Target, a bacterial TIGR04255 family protein: MSEREGVLARAPLIYALSVIRFAPILKLPKLIPDIQHTIRQSLPGFFQMVKGVPPGVMHSGEPNSWAFLNRDADYACVLAMDHMILQSTNYLHFDNHLALFRECIEALVGQAGALDITAIGMRYVDKIEPAEGETLADYLPEAMLPLKCDELAAHGKVPKEQLGISTTTYHLDPEYLHIRCWRQTGMWIPEDLVEPAMVFEIAKQSRNSSKHGAPLQGAFVPVSENGALLDTDAHWPLQLAERLGTEEICTRLDGLHKTANFAFRTVAKDHAFEVWGKAK

Starting minibinder: GDEELERLYRDMRRRYRRFMRHYMPDEEVERQVREVLRRLERLARRNPYYRRQIEQAIEYARDFLDDGEFRQAFVYLYYVLKYLYEDMEERRRQ

Here is the predicted structure of the unmutated complex.
């Protein structure tokens, strides 16, 4: 399969996330300094969190979640006692993403030993914004779109769509694939991704927001009235934890990426690729 | 007190659900953030147990407002109220 389909000149991708979940590592806080020392060349930004506690508010808890960011604050690794995430608002290509996540995984494994994995996942959020004269039907199959509002006329008025969600889950043994289309004006990211994505805003605020100029874009730019979010979520859950090394984890991530990418290419219509593939 | 915190959280949760499900222009987001902040200021005066945490949250949220980052402030305040409410519920159950 050609790699050209994973790199589009006008890619609609606004957010990408990879995750590994594992049996809790209770000693993780003691390992953080050495983990940070290993990955700081690639991800020099750093701060500590207490899960569920907003920044800036006093609390009695010890840190239990750690964020590592690149210089541009558009990649973030988040490490907690039972999972590690690599997320990005400026994803370009899977190979680069995987290389960075491998580095993070190796840093963790180097300190904690082999991981007892409970799940692995890849998730992509694409923002689809039809140009003037276009509709979502030019980009997505009608099966993922509502009935046209004029076909639902009632009492002499044409209804206006407030919220439309299409979701399908496919079992691809051993993987699961969720394809969701969120047709909701003003949505900027699926709700369950808001908390992870706030890491980017926290990082920006710690750099003194008055000196940063424009705020970070992408993750908080809402979809327009005629747009949608396409959410492609491939994961491999395990009923029982399995001890996996870095190479096997990365092989599974590659498989999940291919599953999600194939789904994206299958769902998006030819017109979408004509638009997204145009030279800048 | 505690009843006021619960009412404010439930109101903020409703606002957050609308925010996530319906387009809200920047002007409206700013208006709601400032309204929630005023209610948080009143709550701080009437809930000594959470006063310091509420005052810290207001200061943190103002940094977002000063930079025109109203959507970030909105989300932050939801998570603050969620956290305070859940802490209050845990305290009640002990």
């Amino acid at each position: 399969m050609s790699e050209r389909e994973g790199v589009l000149a006008r890619a609609p991708l606004i957010y990408a996330l990879s995750v590994i979940r594992f049996a809790p590592i209770l000693k993780l806080p003691k390992l953080i300094p050495d983990i940070q020392h290993t990955i700081r060349q690639s991800l020099p930004g750093f701060f500590q969190m207490v899960k569920g506690v907003p920044p800036g508010v006093m609390h009695s808890g010890e840190p239990n979640s750690w964020a590592f960011l690149n210089r541009d604050a558009d990649y973030a690794c988040v490490l907690a006692m039972d999972h590690m995430i690599l997320q990005s608002t400026n994803y370009l290509h899977f190979d680069n993403h995987l290389a960075l996540f491998r580095e993070c995984i190796e840093a963790l494994v180097g300190q904690a030993g082999a991981l007892d994995i409970t799940a692995i996942g890849m998730r992509y959020v694409d923002k689809i914004e039809p140009a003037e004269g276009e509709t979502l039907a030019d980009y997505l199959p009608e099966a993922m779109l509502p009935l046209k509002c004029d076909e639902l006329a009632a009492h002499g008025k044409v209804p206006k769509e407030q919220l439309g969600i299409s979701t399908t889950t496919y079992h691809l043994d051993p993987e699961y694939l969720h394809i969701r289309c969120w047709r909701q004006t003003g949505m900027w990211i699926p709700e369950d991704l808001v908390e992870p994505a706030m890491v980017f805003e926290i990082a920006k605020q710690s750099r003194n927001s008055s000196k940063h100029g424009a705020p970070l874009q992408g993750a908080f730019v809402p979809v327009s009235e005629n747009g949608a979010l396409l959410d492609t979520d491939a994961h491999w859950p395990l009923q029982l934890a399995e001890r996996l090394g870095t190479e096997e984890i990365c092989t599974r991530l590659d498989g999940l990426h291919k599953t999600a990418n194939f789904a994206f290419r299958t769902v998006a219509k030819d017109h979408a690729f004509e638009v997204w593939g145009k030279a800048k | 007190g505690d009843e006021e915190l619960e009412r404010l959280y439930r109101d903020m949760r409703r606002r957050y659900r609308r925010f996530m499900r319906h387009y809200m222009p920047d002007e409206e987001v700013e208006r709601q953030v400032r309204e929630v902040l005023r209610r948080l200021e009143r709550l701080a005066r009437r809930n000594p147990y959470y006063r310091r945490q509420i005052e810290q949250a207001i200061e943190y949220a103002r940094d977002f407002l000063d930079d025109g980052e109203f959507r970030q402030a909105f989300v932050y305040l939801y998570y603050v109220l969620k956290y305070l409410y859940e802490d209050m519920e845990e305290r009640r159950r002990q």

All structures and binding effects described here were computed rather than measured.

## Variant 1: F74L

Binder F74, in helix 4, had no lasting contact with the target. With F74L, the binder was predicted to bind more strongly than the starting design. Leucine made no steady contact either, so the contacts did not explain the gain. This variant became the reference, the best design so far and the basis for further mutations.

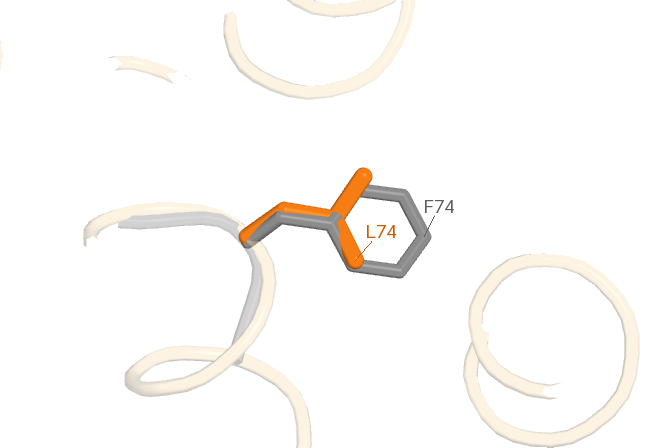
F74L, with the old side chain gray and the new one orange; target residues, blue in other close-ups, are too distant to be drawn. Here and below, any dashes link polar atoms that lie close in one sampled model; the text goes by what most predictions agree on, which may be fewer bonds.

## Variant 2: V75A

V75, in helix 4, rested against target W188, V194 and M198. For predicted binding, V75A was harmful. Alanine kept none of these contacts, suggesting that it was too short to reach the hydrophobic patch in this design. Valine stayed.

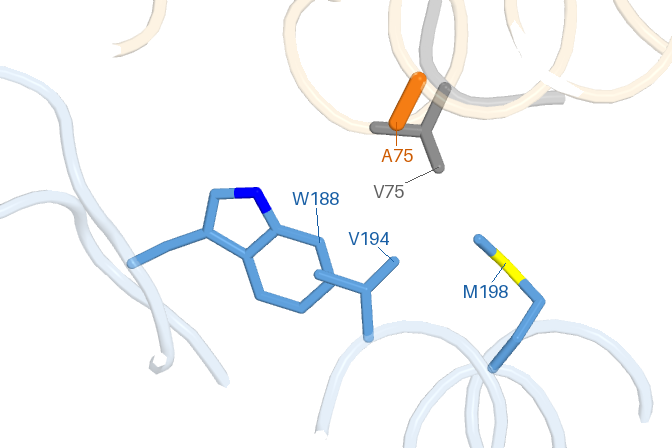
V75A beside target W188, V194 and M198.

## Variant 3: F19L, L40M

F19, in helix 1, lay against target W188, while L40, in helix 2, had no steady target partner. With F19L and L40M, predicted binding went up. L19 formed a backbone hydrogen bond to target Q184. Binder Y16 also gained a hydrogen bond to target E191, and binder D67 a salt bridge to target K204. These polar contacts may have outweighed others that were lost, though neither mutation could be credited alone. Both entered the reference.

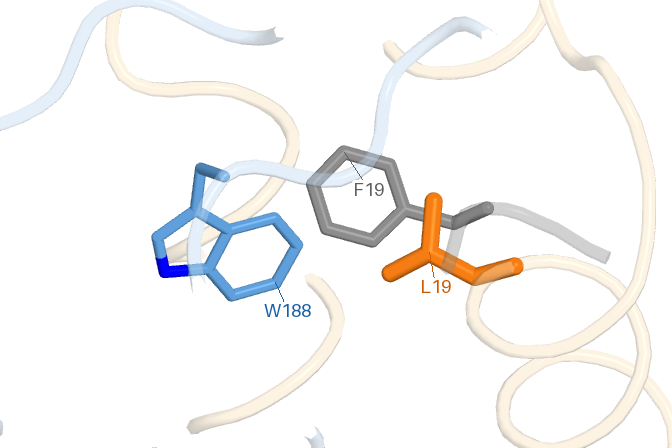
F19L beside target W188.

## Variant 4: L19F, M40A

L19F and M40A replaced the leucine bonded to target Q184 and a methionine with no stable target contact. This binder was predicted to bind far more weakly than the reference. The restored phenylalanine found no steady partner, and binder Y16 lost its bond to target E191. Alanine may also have weakened the binder's internal packing, but the two effects were not separated.

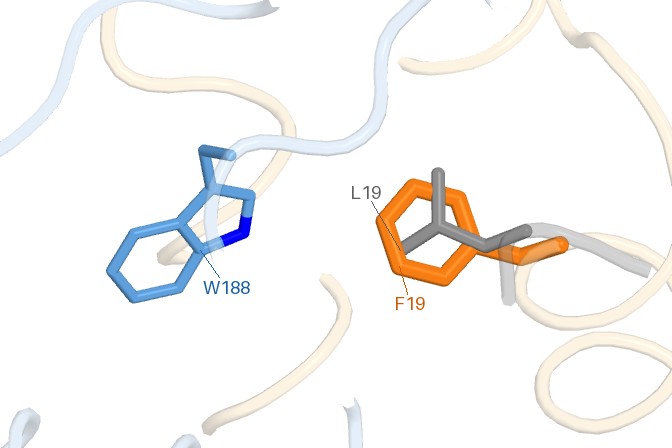
L19F beside target W188.

## Variant 5: Y60W

Y60, in helix 3, touched target P55, G56 and Q205. Y60W was detrimental to modelled binding. Tryptophan kept those partners and added target I202, but binder Y76 lost contact with target P54. The larger ring may have disturbed the neighbouring packing.

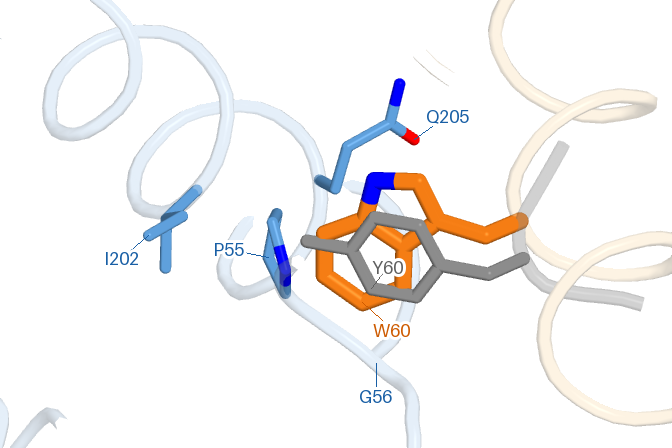
Y60W with target P55, G56, I202 and Q205.

## Variant 6: M20V, F64L, Y76W, Y83K

M20 contacted target Q184 and E191, and F64 touched target E201 and Q205. Y76 and Y83 together covered the target loop from V53 to P55. With M20V, F64L, Y76W and Y83K, predicted binding fell sharply. The binder could not be placed reliably, leaving no new contacts to interpret.

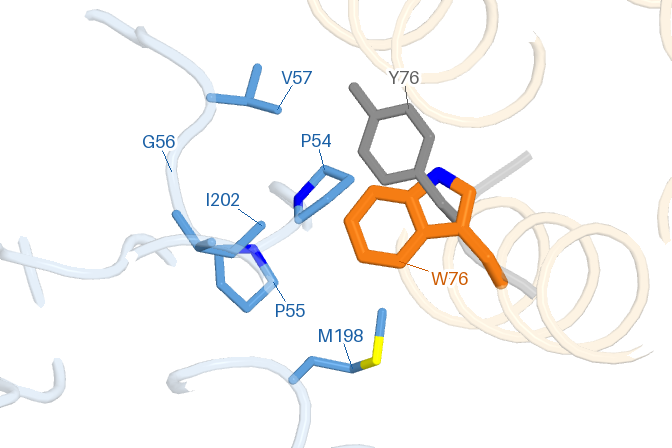
Y76W with target P54 to V57, M198 and I202.

## Variant 7: Y60R, D63Q, R71K, Y79R

In helix 3, Y60R and D63Q changed residues that both touched target Q205. In helix 4, R71K changed a partner of target G186 and W188, and Y79R a partner of target V194 and M198. The binder was expected to bind far more weakly than the reference. No dependable pose emerged, so a poor match between arginine and the largely nonpolar tyrosine sites remained only a possibility.

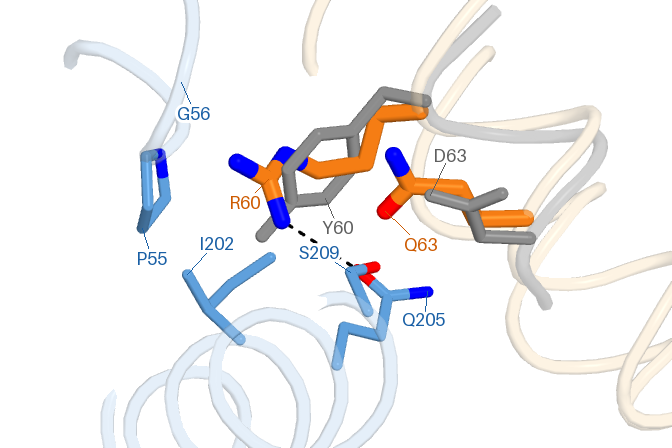
Y60R and D63Q with target P55, G56, I202, Q205 and S209.

## Variant 8: V75A

By now, V75 leaned only on target W188. For predicted binding, V75A was essentially inconsequential, and the reference kept valine. Alanine still reached that tryptophan, although binder Y16 lost its bond to target E191. The mutation probably cost less than in variant 2 because valine had less packing to give up.

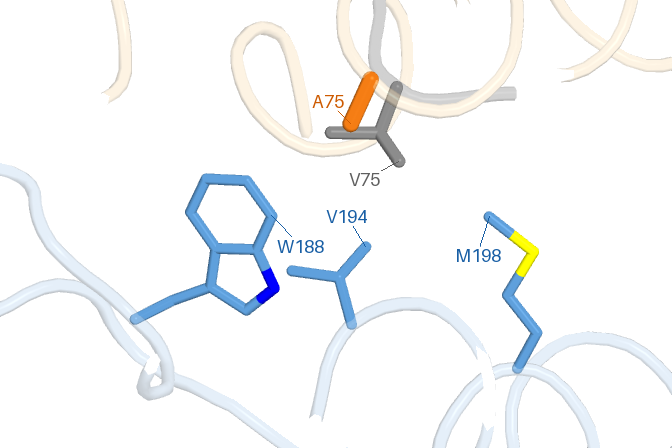
V75A with target W188, V194 and M198.

## Variant 9: L19F, D63M, Y79K, V80A

L19 bonded to target Q184 and D63 touched target Q205, while Y79 met target V194 and M198, and V80 met target P54. With L19F, D63M, Y79K and V80A, computed binding went down. M63 and A80 kept the old partners, F19 had no steady one, and K79 formed a salt bridge with target E195. That charge pair may not have repaid the lost aromatic packing and helix 1 hydrogen bonds.

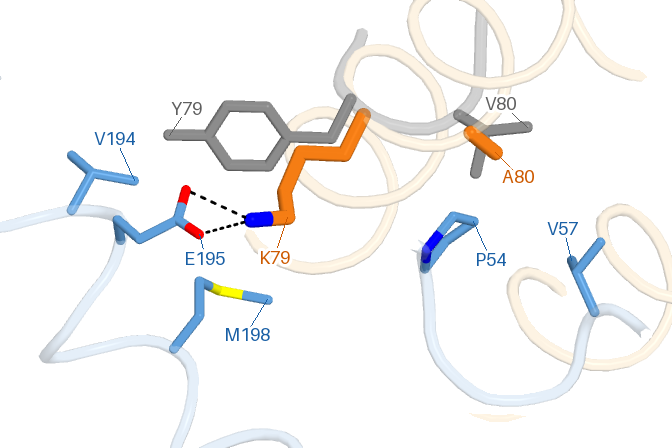
Y79K and V80A with target P54, V57, V194, E195 and M198.

## Variant 10: R52L, A57M, Y60Q, D63H

R52L, A57M, Y60Q and D63H all lay in helix 3. R52 had touched target M58, A57 had grazed target V57, and Y60 and D63 together had covered target P55, G56 and Q205. This binder was predicted to bind much more weakly than the reference. Its placement was too uncertain for contacts to explain why.

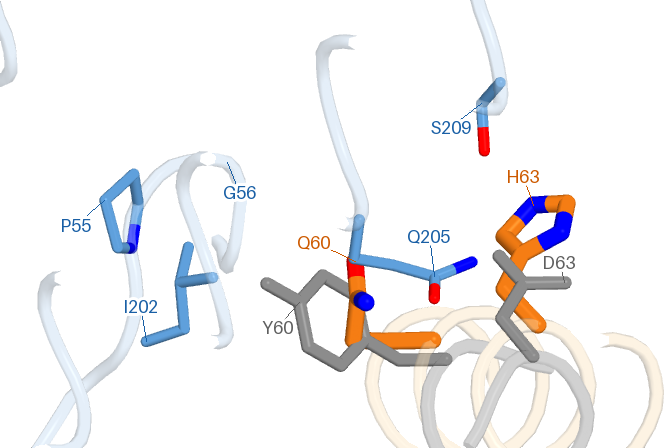
Y60Q and D63H with target P55, G56, I202, Q205 and S209.

## Variant 11: Q56E, F64L

In helix 3, Q56 lay against target V57 and M58 and hydrogen-bonded to the latter's backbone, while F64 touched target E201 and Q205. Together, Q56E and F64L were very harmful to predicted binding. E56 kept the hydrogen bond but lost target V57, and L64 lost target Q205. Reduced packing or a new charge beside a hydrophobic loop could have been responsible.

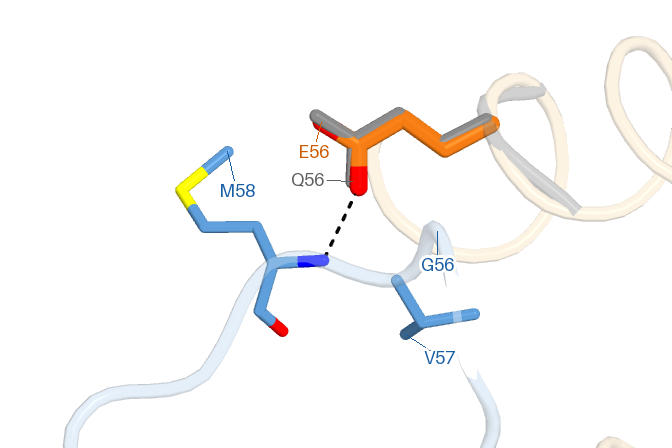
Q56E beside target G56, V57 and M58.

## Variant 12: A57G, F70Y, Q72L, V75A

A57, in helix 3, only brushed target V57. In helix 4, F70 had no steady target partner, Q72 grazed target F220, and V75 touched target W188. With A57G, F70Y, Q72L and V75A, predicted binding rose greatly, and all four were carried into the reference.

The binder shifted, bringing L72 against target F200 and F220 and A75 against target F200. Binder Y60 left target Q205, hydrogen-bonded to target E201 and lay along target K204, while binder M20 gained target M187. G57 and Y70 added no contacts. A nonpolar leucine plausibly suited the two phenylalanines better than glutamine, with alanine leaving room beside it, but no variant isolated the source of the gain.

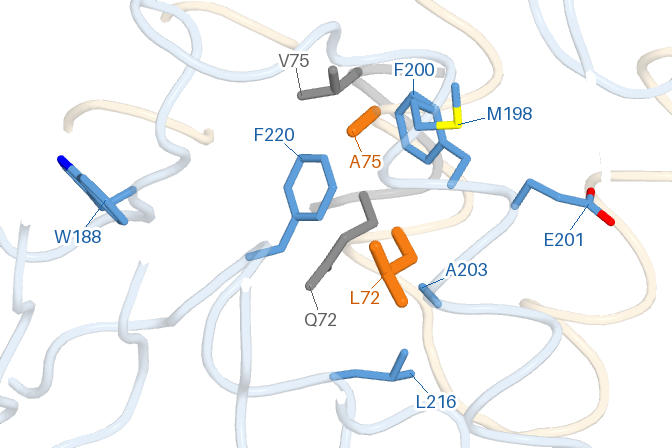
Q72L and V75A with target residues including W188, F200 and F220.

## Variant 13: Y76W

Y76W replaced a helix 4 tyrosine that contacted target P54, P55 and F200 and hydrogen-bonded to the backbone of target P55. This binder was modelled as binding far more weakly than the new reference. In a shifted pose, tryptophan kept both prolines and reached target V57, M198 and I202, but lost target F200 and the hydrogen bond. Extra bulk apparently could not replace tyrosine's fit and hydroxyl group.

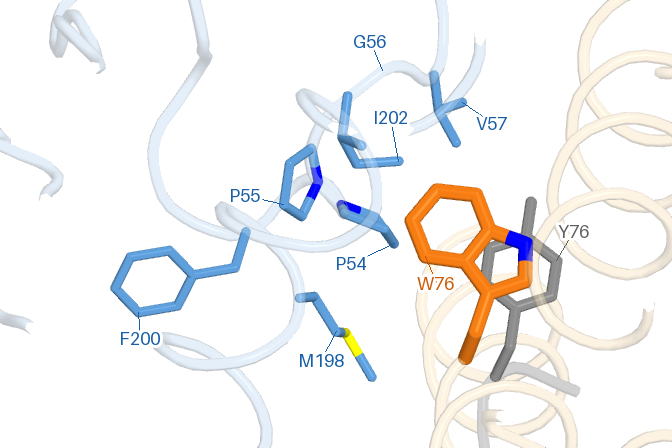
Y76W with target P54 to V57, M198, F200 and I202.

## Variant 14: L19M, D63A

L19 now held target M187 through packing and a hydrogen bond between backbones, and D63 formed salt bridges with target K204 and R207. L19M with D63A hurt predicted binding. The binder moved, placing M19 on target W188 and A63 on target Q205, and binder E69 came near the similarly charged target E201. Losing the salt bridges may have helped unseat it.

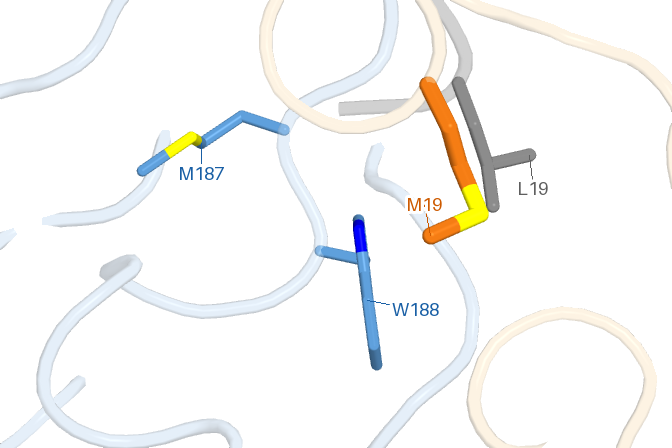
L19M beside target M187 and W188.

## Variant 15: Y60D, D67T

Y60 spanned target P55, G56, E201 and K204, while D67, further along helix 3, paired with target R207. With Y60D and D67T, expected binding declined. D60 made a salt bridge to target K204 but no longer reached the loop, and T67 touched target R207 without a charge pair. The new bridge probably could not offset the loss of both the ring and the old bridge.

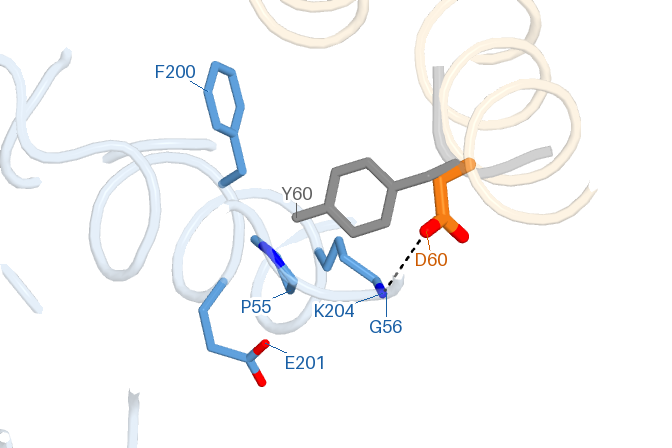
Y60D with target P55, G56, F200, E201 and K204.

## Variant 16: L19S, H22D, Y60F, Y79L

L19S changed a partner of target M187, and H22D a loop residue at the fringe of target Q162, T185 and G186. Y60F changed the tyrosine bonded to target E201, and Y79L the one against target P196 and F200. Predicted binding was far weaker than for the reference. The pose changed: S19 had no lasting contact, F60 lacked the hydrogen bond, and L79 moved to target E195 and M198. Several supports of the reference pose seemed to give way together.

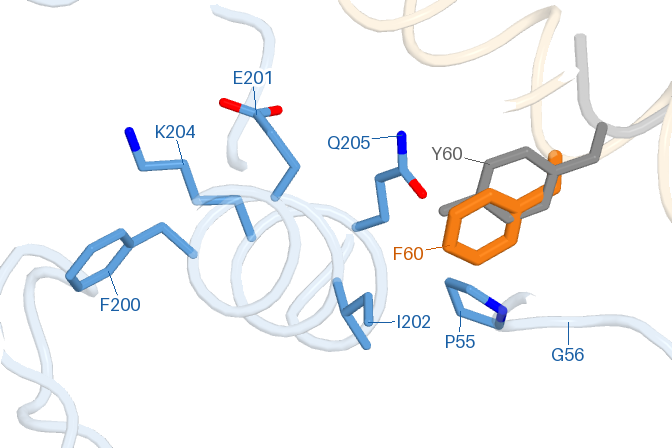
Y60F with target residues including P55, E201, K204 and Q205.

## Variant 17: H22K, Y23A, Q53M, Y76F

Binder loop residues H22 and Y23 lightly touched target T185 and G186. Q53 and Y76 hydrogen-bonded to the target backbone at M58 and P55, respectively. For computed binding, combining H22K, Y23A, Q53M and Y76F was very damaging. Both bonds disappeared, the binder shifted, and F76 lost target F200. Removing the amide and hydroxyl likely loosened the hold on the target loop, though the other mutations may have contributed.

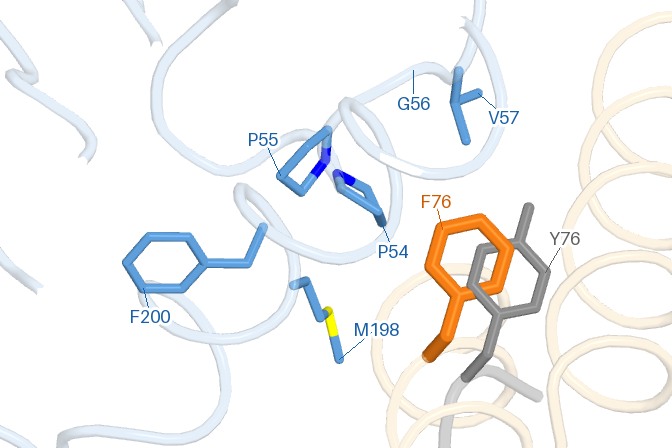
Y76F with target P54 to V57, M198 and F200.

## Final design

The best design overall was variant 12: GDEELERLYRDMRRRYRRLMRHYMPDEEVERQVREVLRRMERLARRNPYYRRQIEQGIEYARDFLDDGEYRLALAYLYYVLKYLYEDMEERRRQ

It carried F19L, L40M, A57G, F70Y, Q72L, F74L and V75A. It was predicted to bind far more strongly than the start, with a confidently modelled interface.

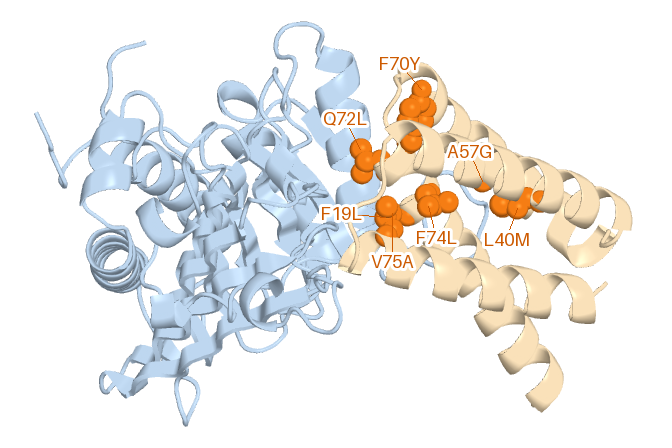
The final complex, with the target pale blue, the binder pale orange and side chains that differ from the start as orange spheres.

## What the predictions favored

Around target F200, the predictions favored nonpolar packing from binder F64, L72, A75, Y76 and Y79, although the value of alanine at 75 depended on its background. Binder L19 and M20 supplied aliphatic packing at target M187, and acidic D63 and D67 complemented the basic target pair K204 and R207.

Along the target loop from V53 to M58, the favored design combined packing with hydrogen bonds to the backbone, using glutamines at binder positions 53 and 56 and tyrosines at 60, 76 and 83.

The clearest mutations to avoid were Y60W and Y76W, each of which lowered predicted binding alone. Other replacements of those tyrosines, and of binder L19, Q53, Q56, D63, F64 or Y79, were also disfavored, but were tried only in combinations.